Student: Which surface of the target does this nanobody cover? The target is a DUF1822 family protein from Cyanophyceae, possibly just one domain of it.

Target: MILVVAFTPENDKEMNMLVEVRPTSGQIYLPPNLQLMALDEEGAVLMEAQTRSSNNFIQLQFSGFPGECFTVKVALGNISVSENFVI

Starting nanobody: DVQLVESGGGLVHPGGSLRLSCAASGRATRANLIGWFRQAPGKDREFVAAITRSGDDTYYADSVQGRFTISRDNDKNSVYLQMNSLKPEDTAVYYCAAGATLIEYDLPENYDYWGRGTQVTVSS

The predicted pose of the binder on its target:
């Protein structure tokens, strides 16, 4: 699985974050029940998505301010990976 | 804490109009997508309309296309649903919802934040 995180300006004060999970090369679909979460600085869930059937990708888009921290968590069953970001 | 608050519901005759409002606060203001669902008694929640944070993209259920208009005012963190040419079939509780994915935007499961709903009744 490939995690993509992109930051683009929304306006003079805010950024739009795009967080996306794609299949690895040679696969069309993600496994079902894959969970993608964005967590705030306190560890609370801001936004989340989950694969239901075979999805080509899943994504989250949300706004934030420069200097803010968030965590991306990708989970499937008992396996999870977390990565921290600063906007 | 309720981060989405609906208002503007009521009783109206067929052919009439109502304007619903949804005020967002807290984490719900961060969502890229805000929209409306409705639920009639004994039925599942059904998608009505949604708008992106930028306002550049709007989405409508086929059953309301051309009659309902979604808009937003980012200064007030508010989203509006103008409902014209109302029919008895539009009778439902209308819920504001906010979520982060444009993929499958018509599925309630993809929305993280929900209001408590406002009743709309279209009756003679």
């Amino acid at each position: 699985m490939i995690l993509v995180v992109a930051f683009t300006p929304e306006n003079d004060k805010e950024m739009n974050m795009l967080v996306e999970v794609r299949p690895t090369s040679g696969q069309i679909y993600l496994p079902p029940n894959l969970q993608l979460m964005a967590l705030d600085e306190e560890g609370a869930v801001l936004m989340e998505a989950q694969t239901r059937s075979s999805n080509n990708f899943i994504q989250l888009q949300f706004s934030g301010f420069p200097g803010e921290c968030f965590t991306v968590k990708v989970a499937l069953g008992n396996i999870s990976v977390s990565e921290n970001f600063v906007i | 804490d309720v981060q989405l608050v609906e208002s503007g519901g009521g009783l109206v005759h067929p052919g009439g109009s109502l304007r619903l409002s949804c005020a967002a606060s807290g984490r719900a203001t961060r969502a890229n997508l805000i929209g409306w669902f409705r639920q009639a008694p004994g039925k599942d929640r059904e998608f009505v309309a949604a708008i992106t944070r930028s306002g550049d993209d709007t989405y409508y259920a086929d059953s309301v296309q051309g009659r309902f208009t979604i808009s937003r005012d980012n200064d007030k963190n508010s989203v509006y649903l103008q409902m014209n040419s109302l029919k008895p079939e539009d009778t439902a509780v209308y819920y504001c919802a906010a979520g982060a994915t444009l993929i499958e935007y018509d599925l309630p499961e993809n929305y993280d934040y929900w209001g408590r709903g406002t009743q709309v009744t279209v009756s003679s």

Tutor: Mostly strand surface around target residues Leu46 to Glu48 and Gln59 to Ser63, with the acidic Glu10, Glu14, Asp40 and Glu68 nearby. Numbering is sequential along each chain, without an antibody scheme. All structures and binding outcomes here are computed, not measured.

Student: The first variant is Ala31Pro/Asn32Thr/Asp112Glu. In the binder's CDR1, Ala31 rests on target Met47 and Asn32 on Gln61. In CDR3, Asp112 touches Met47 and hydrogen-bonds to the backbone of Glu48, close to its like charge.

Tutor: Computed binding goes down. Thr32 adds a backbone hydrogen bond with target Gln61, but Pro31 only grazes the surface, and Glu112 loses its hydrogen bond while keeping the charge repulsion. Those losses may outweigh the gain.

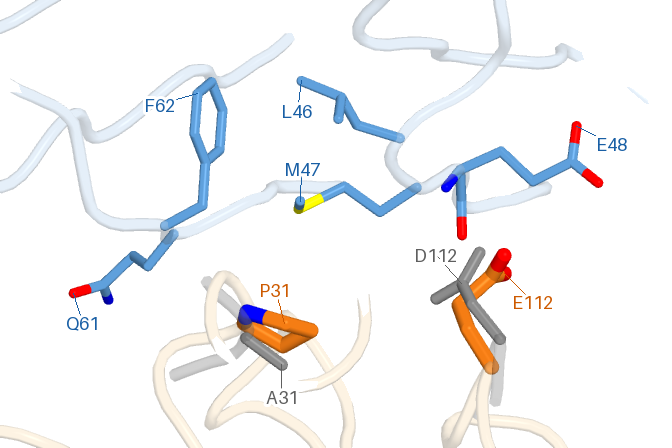
Asp112Glu and Ala31Pro near target Met47, Glu48 and Gln61, with old side chains gray, new ones orange and target residues blue. Dashes in these pictures mark polar contacts in a single prediction; only those that persist from model to model count as bonds in the text.

Student: What about Arg27Met/Gly99Glu/Ile103Tyr? In CDR1, Arg27 forms a salt bridge with target Asp40 and lies against Leu46. In CDR3, Gly99 brushes target Met47, and Ile103 covers Phe57, Ile58 and Gln59.

Tutor: It is predicted to bind far more weakly, with no reliable placement on the target. Methionine cannot form that salt bridge, and the other swaps add bulk, but their effects cannot be separated.

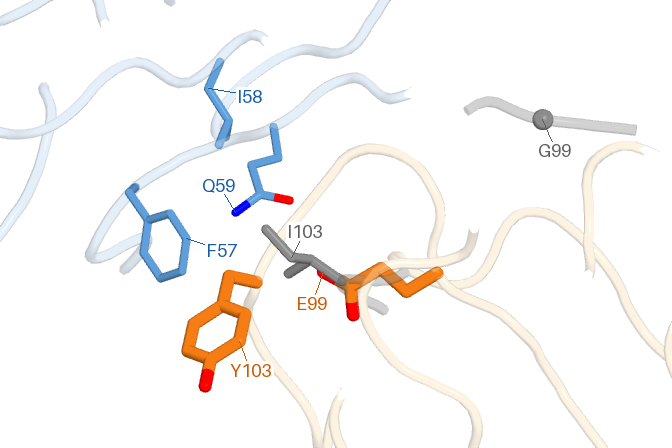
Ile103Tyr and Gly99Glu, with target Phe57, Ile58 and Gln59.

Student: Next is Arg30Tyr/Asn32Ser. Arg30, in CDR1, touches target Leu46, hydrogen-bonds to the Ser63 backbone and forms a salt bridge with Glu68. Asn32 leans on target Gln61.

Tutor: Computed binding goes down steeply, and the new contacts are too uncertain to describe. Removing a positive charge beside target Glu68 is a plausible cause, though Ser32 may contribute.

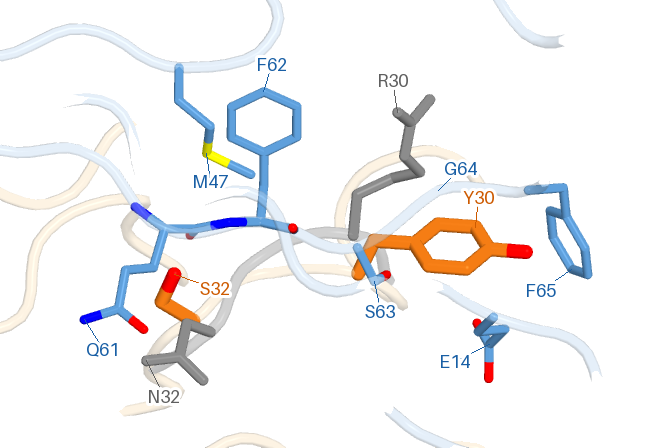
Arg30Tyr/Asn32Ser, laid onto the incumbent's pose, near target Gln61, Phe62 and Ser63.

Student: And Thr101Asn/Asp112Asn, both in CDR3? Thr101 hydrogen-bonds to the backbone of target Gln59, and Asp112 has its Met47 contact and Glu48 hydrogen bond.

Tutor: This variant is predicted to bind more tightly and becomes the incumbent, carrying both swaps forward. Asn101 loses its hydrogen bond, although neighboring binder residues Ala100 and Leu102 gain contact with target Gln61. Asn112 keeps the aspartate's contacts without its charge, so relief of repulsion from target Glu48 is a likely explanation.

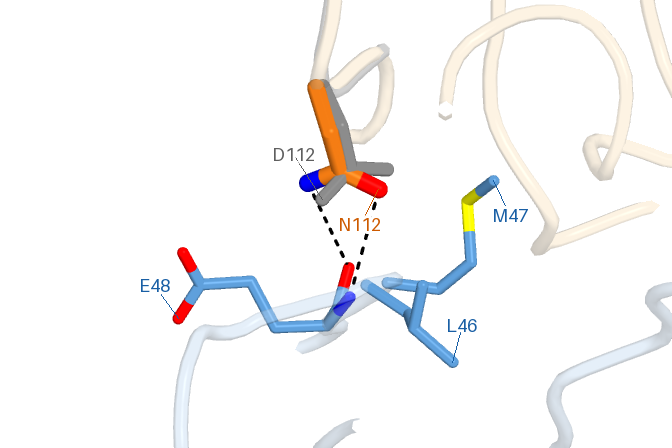
Asp112Asn beside target Leu46, Met47 and Glu48.

Student: Now take Arg27Tyr/Arg30Glu/Asn112Gln. The arginines pair with target Asp40 and Glu68, while Asn112 holds Met47 and the Glu48 backbone.

Tutor: Computed binding goes down a long way, and no dependable pose emerges. Neither salt bridge is possible now, and Glu30 would probably face a like charge in target Glu68.

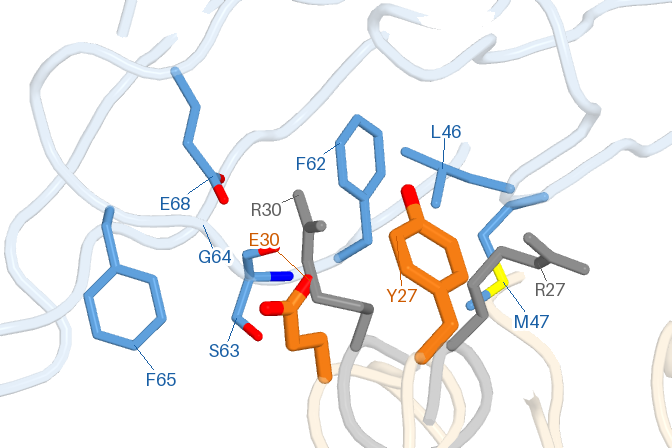
Arg27Tyr and Arg30Glu, laid onto the incumbent's pose, near target Leu46, Ser63 and Glu68.

Student: How does Arg30Asn/Ile103Phe fare? Arg30 reaches target Leu46, Ser63 and Glu68, and Ile103 now sits on Phe57 and Gln59.

Tutor: It is predicted to bind much more weakly. Asn30 touches target Phe62 and hydrogen-bonds to Ser63, but loses Leu46 and Glu68. Phe103 keeps target Phe57 while trading Gln59 for Asn55. Binder Asn32 also loses a backbone hydrogen bond with target Gln61, suggesting that CDR1 sits less well.

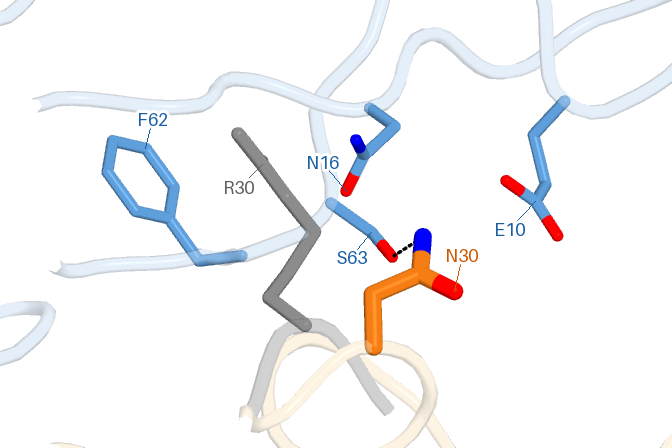
Arg30Asn, with the incumbent laid onto the new pose, near target Phe62 and Ser63.

Student: Consider Arg27Leu/Ala100Met/Glu109Tyr. Arg27 meets target Asp40 and Leu46. In CDR3, Ala100 nestles against target Met47, Leu60 and Gln61, pairing backbones with Gln61, while Glu109 has no stable partner.

Tutor: There computed binding goes down sharply, and the binder's position is unresolved. Leucine gives up the salt bridge, and methionine may be too large where alanine lies so close to the target strand.

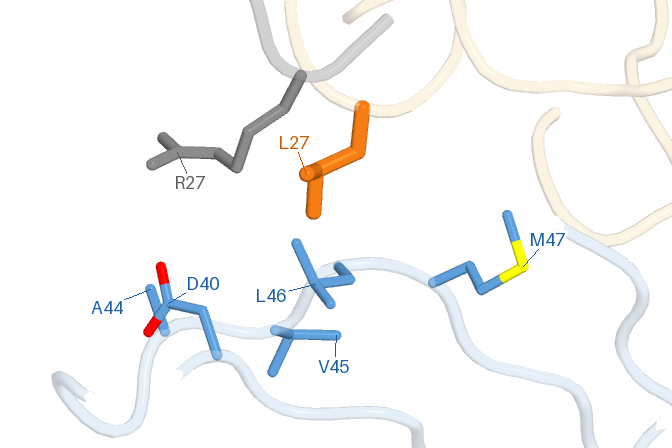
Arg27Leu near target Asp40 and Leu46.

Student: What happens with Gly99Tyr/Glu104Trp in CDR3? Gly99 skims target Met47, and Glu104 hydrogen-bonds to Asn55.

Tutor: The variant is predicted to bind far more weakly, without a trustworthy pose. Large rings might crowd the interface or reshape the loop, since glycine allows backbone angles that other residues resist.

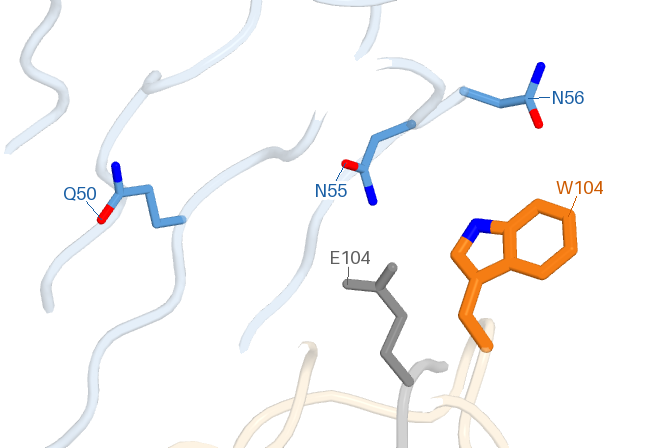
Glu104Trp near target Gln50, Asn55 and Asn56.

Student: And Glu104Asp/Asn112Gln? Again, Glu104 bonds to target Asn55, and Asn112 to the Glu48 backbone while touching Met47.

Tutor: Computed binding goes down. Asp104 preserves its hydrogen bond, whereas Gln112 merely rests against target Glu48, losing both the bond and Met47. That points toward glutamine's extra length, without proving it.

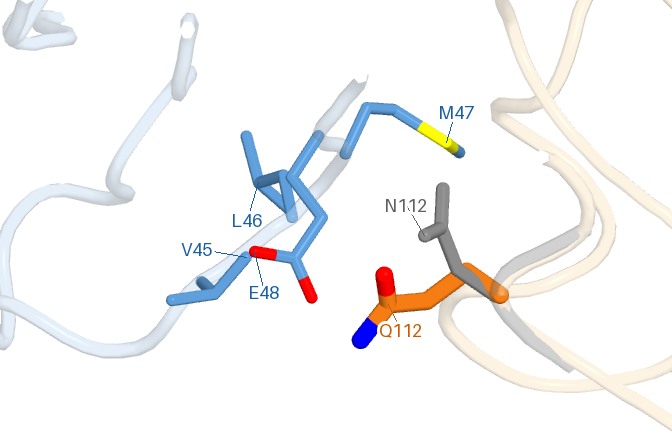
Asn112Gln beside target Met47 and Glu48.

Student: Then comes Asn110Val/Tyr113Ile, also in CDR3. Asn110 now just grazes target Ala49. Tyr113 lies across target Leu46 and Met47 and hydrogen-bonds to the Leu46 backbone.

Tutor: This one is predicted to bind much more weakly. Val110 only brushes target Arg52, and Ile113 makes no lasting contact. Even the salt bridge from binder Arg27 to target Asp40 disappears. Isoleucine lacks tyrosine's reach and hydroxyl, which may loosen this whole side of the interface.

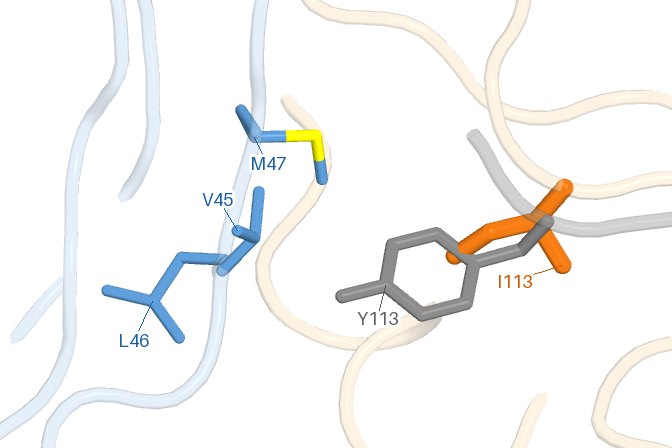
Tyr113Ile beside target Val45, Leu46 and Met47.

Student: What of Arg30Tyr/Tyr113Ile? Both old residues touch target Leu46, with Arg30 also holding Ser63 and Glu68, and Tyr113 covering Met47.

Tutor: Computed binding goes down heavily. Tyr30 keeps the backbone pairing with target Ser63, touches Gly64 and hydrogen-bonds to Glu68, but offers no salt bridge. Ile113 scarcely reaches target Met47. Both positions let go of target Leu46, which probably adds to the cost.

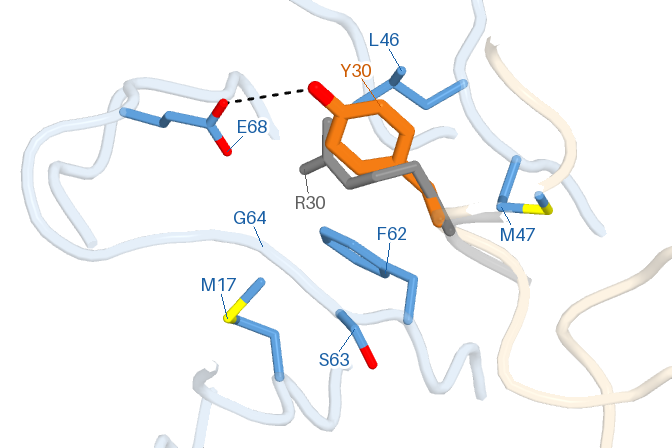
Arg30Tyr near target Leu46, Ser63, Gly64 and Glu68.

Student: Next, Arg30Asn/Arg53Tyr/Leu107Gln. Arg30 pairs with target Glu68. Arg53, in CDR2, forms a salt bridge with target Glu14 and touches Ser63, while Leu107 in CDR3 lightly contacts target Arg52.

Tutor: It is predicted to bind far more weakly and cannot be placed with confidence. Stripping positive charges from a binder facing these glutamates is the likeliest reason.

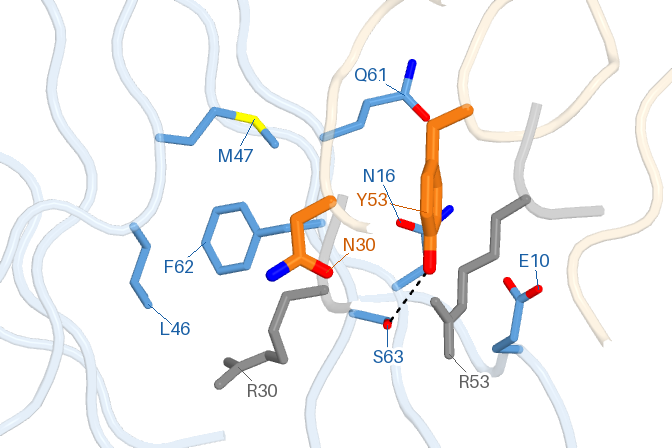
Arg30Asn and Arg53Tyr near target Glu10, Phe62 and Ser63.

Student: How about Arg30Tyr/Ser54Gly/Gly99Arg? Arg30 has its Leu46, Ser63 and Glu68 contacts on the target. Ser54 in CDR2 grazes target Glu10, and Gly99 grazes Met47.

Tutor: Computed binding goes down greatly, again with an uncertain pose. The binder's net charge is unchanged, so where an arginine sits may matter more than total charge. Crowding at binder position 99 is also possible.

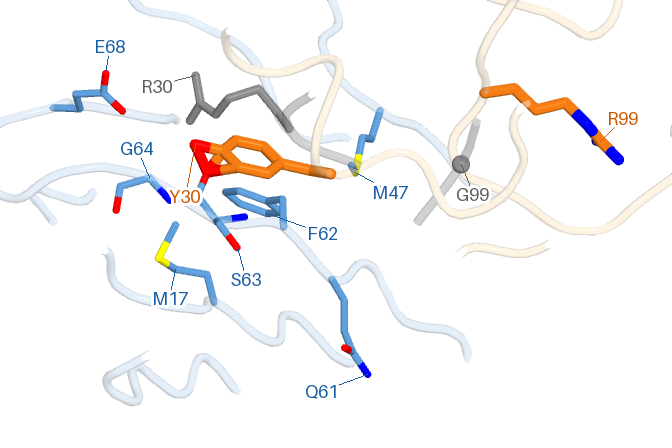
Arg30Tyr and Gly99Arg near target Met47, Ser63 and Glu68.

Student: Now Asn101Thr/Glu109Asp/Asn112Gln. Asn101 brushes target Ala49 and Gln59, Glu109 has no regular contact, and Asn112 holds Met47 and the Glu48 backbone.

Tutor: The variant is predicted to bind more weakly. Thr101 regains the hydrogen bond to the target's Gln59 backbone, and Asp109 forms a salt bridge with Arg52. Gln112 keeps the Glu48 bond this time but again leaves Met47, and binder Ala100 and Leu102 lose their packing against target Gln61. Those losses seem to outweigh the new polar contacts.

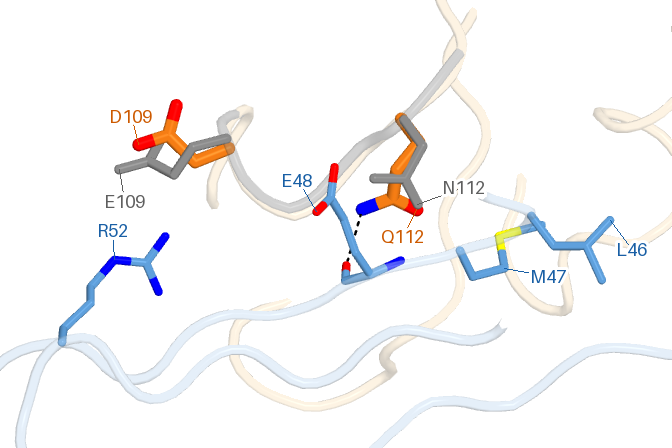
Asn112Gln and Glu109Asp near target Met47, Glu48 and Arg52.

Student: What does Thr29Ser/Asn32Pro/Asn101Thr do? In CDR1, Thr29 skims target Ser63, while Asn32 hydrogen-bonds to Asn16 and Gln61 and pairs backbones with Gln61. Asn101 sits lightly by target Ala49 and Gln59.

Tutor: Computed binding goes up, and all three swaps enter the new incumbent. Ser29 still only skims target Ser63, and Thr101 hydrogen-bonds to Gln59. Pro32 stays against target Gln61 but gives up the hydrogen bonds, so contacts alone explain the gain poorly. Proline may stiffen CDR1 in a useful shape, though no variant isolates it.

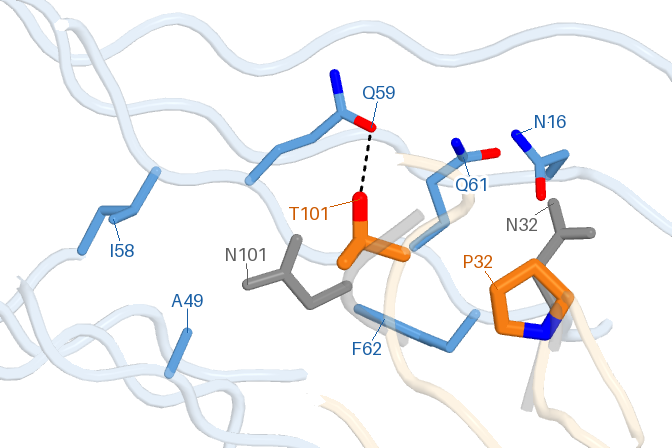
Asn32Pro and Asn101Thr near target Asn16, Gln59 and Gln61.

Student: And Pro32Ile/Asn112Phe? Pro32 rests on target Gln61, and Asn112 still holds Met47 and the Glu48 backbone.

Tutor: It is predicted to bind much more weakly. Ile32 restores backbone pairing with target Gln61, and Phe112 spreads over Val45, Met47 and Glu48. Yet the hydrogen bonds from binder positions 112 and 101 vanish. Broader hydrophobic contact apparently cannot replace them, or the proline's stiffness may be missed.

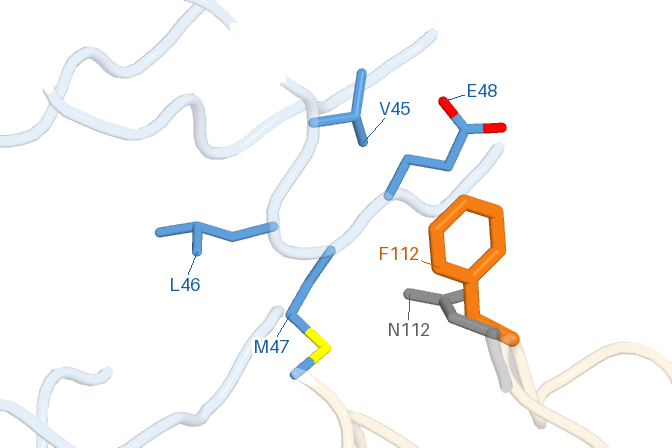
Asn112Phe beside target Val45, Met47 and Glu48.

Student: What about Thr101Tyr/Leu107Phe? Thr101 hydrogen-bonds to target Gln59, and Leu107 just reaches Arg52.

Tutor: Computed binding goes down by a wide margin, leaving no credible pose. Threonine and asparagine both fit at binder position 101, so tyrosine may be too bulky, although Phe107 could share the blame.

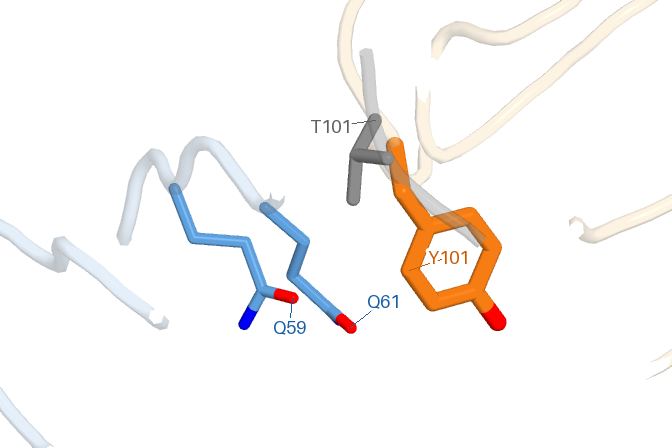
Thr101Tyr beside target Gln59 and Gln61.

Student: Which design comes out best overall?

Tutor: The one carrying Thr29Ser/Asn32Pro/Asp112Asn, with binder position 101 back at threonine. It is predicted to bind far more tightly than the start, with a confidently modelled interface.

Final nanobody: DVQLVESGGGLVHPGGSLRLSCAASGRASRAPLIGWFRQAPGKDREFVAAITRSGDDTYYADSVQGRFTISRDNDKNSVYLQMNSLKPEDTAVYYCAAGATLIEYDLPENYNYWGRGTQVTVSS

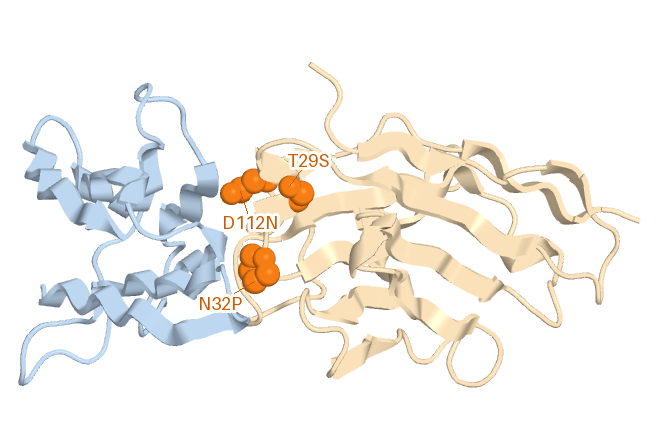
The final complex, with the target pale blue, the binder pale orange and the side chains that differ from the start as orange spheres.

Student: So what does this target want from a binder?

Tutor: The predictions favor arginines facing its acidic residues: binder Arg27 at target Asp40, Arg30 at Glu68, and Arg53 at Glu10 and Glu14. At the target's Leu46 to Glu48 stretch, they favor binder Tyr113 and a short, neutral Asn112, each combining packing with a hydrogen bond to the target backbone. Along the target's Phe57 to Gln61 stretch, they favor compact binder residues: Pro32 and Ala100 against Gln61, a small polar residue at 101 by Gln59, and Ile103 on Phe57. Binder Glu104 adds a salt bridge to target Arg52.

They disfavor removing those arginines or Tyr113, putting an acidic or longer side chain at binder position 112, and adding bulk at 99 to 101. Since every variant combines swaps, these preferences are inferences, best supported where a pattern recurs, as at binder positions 30 and 112.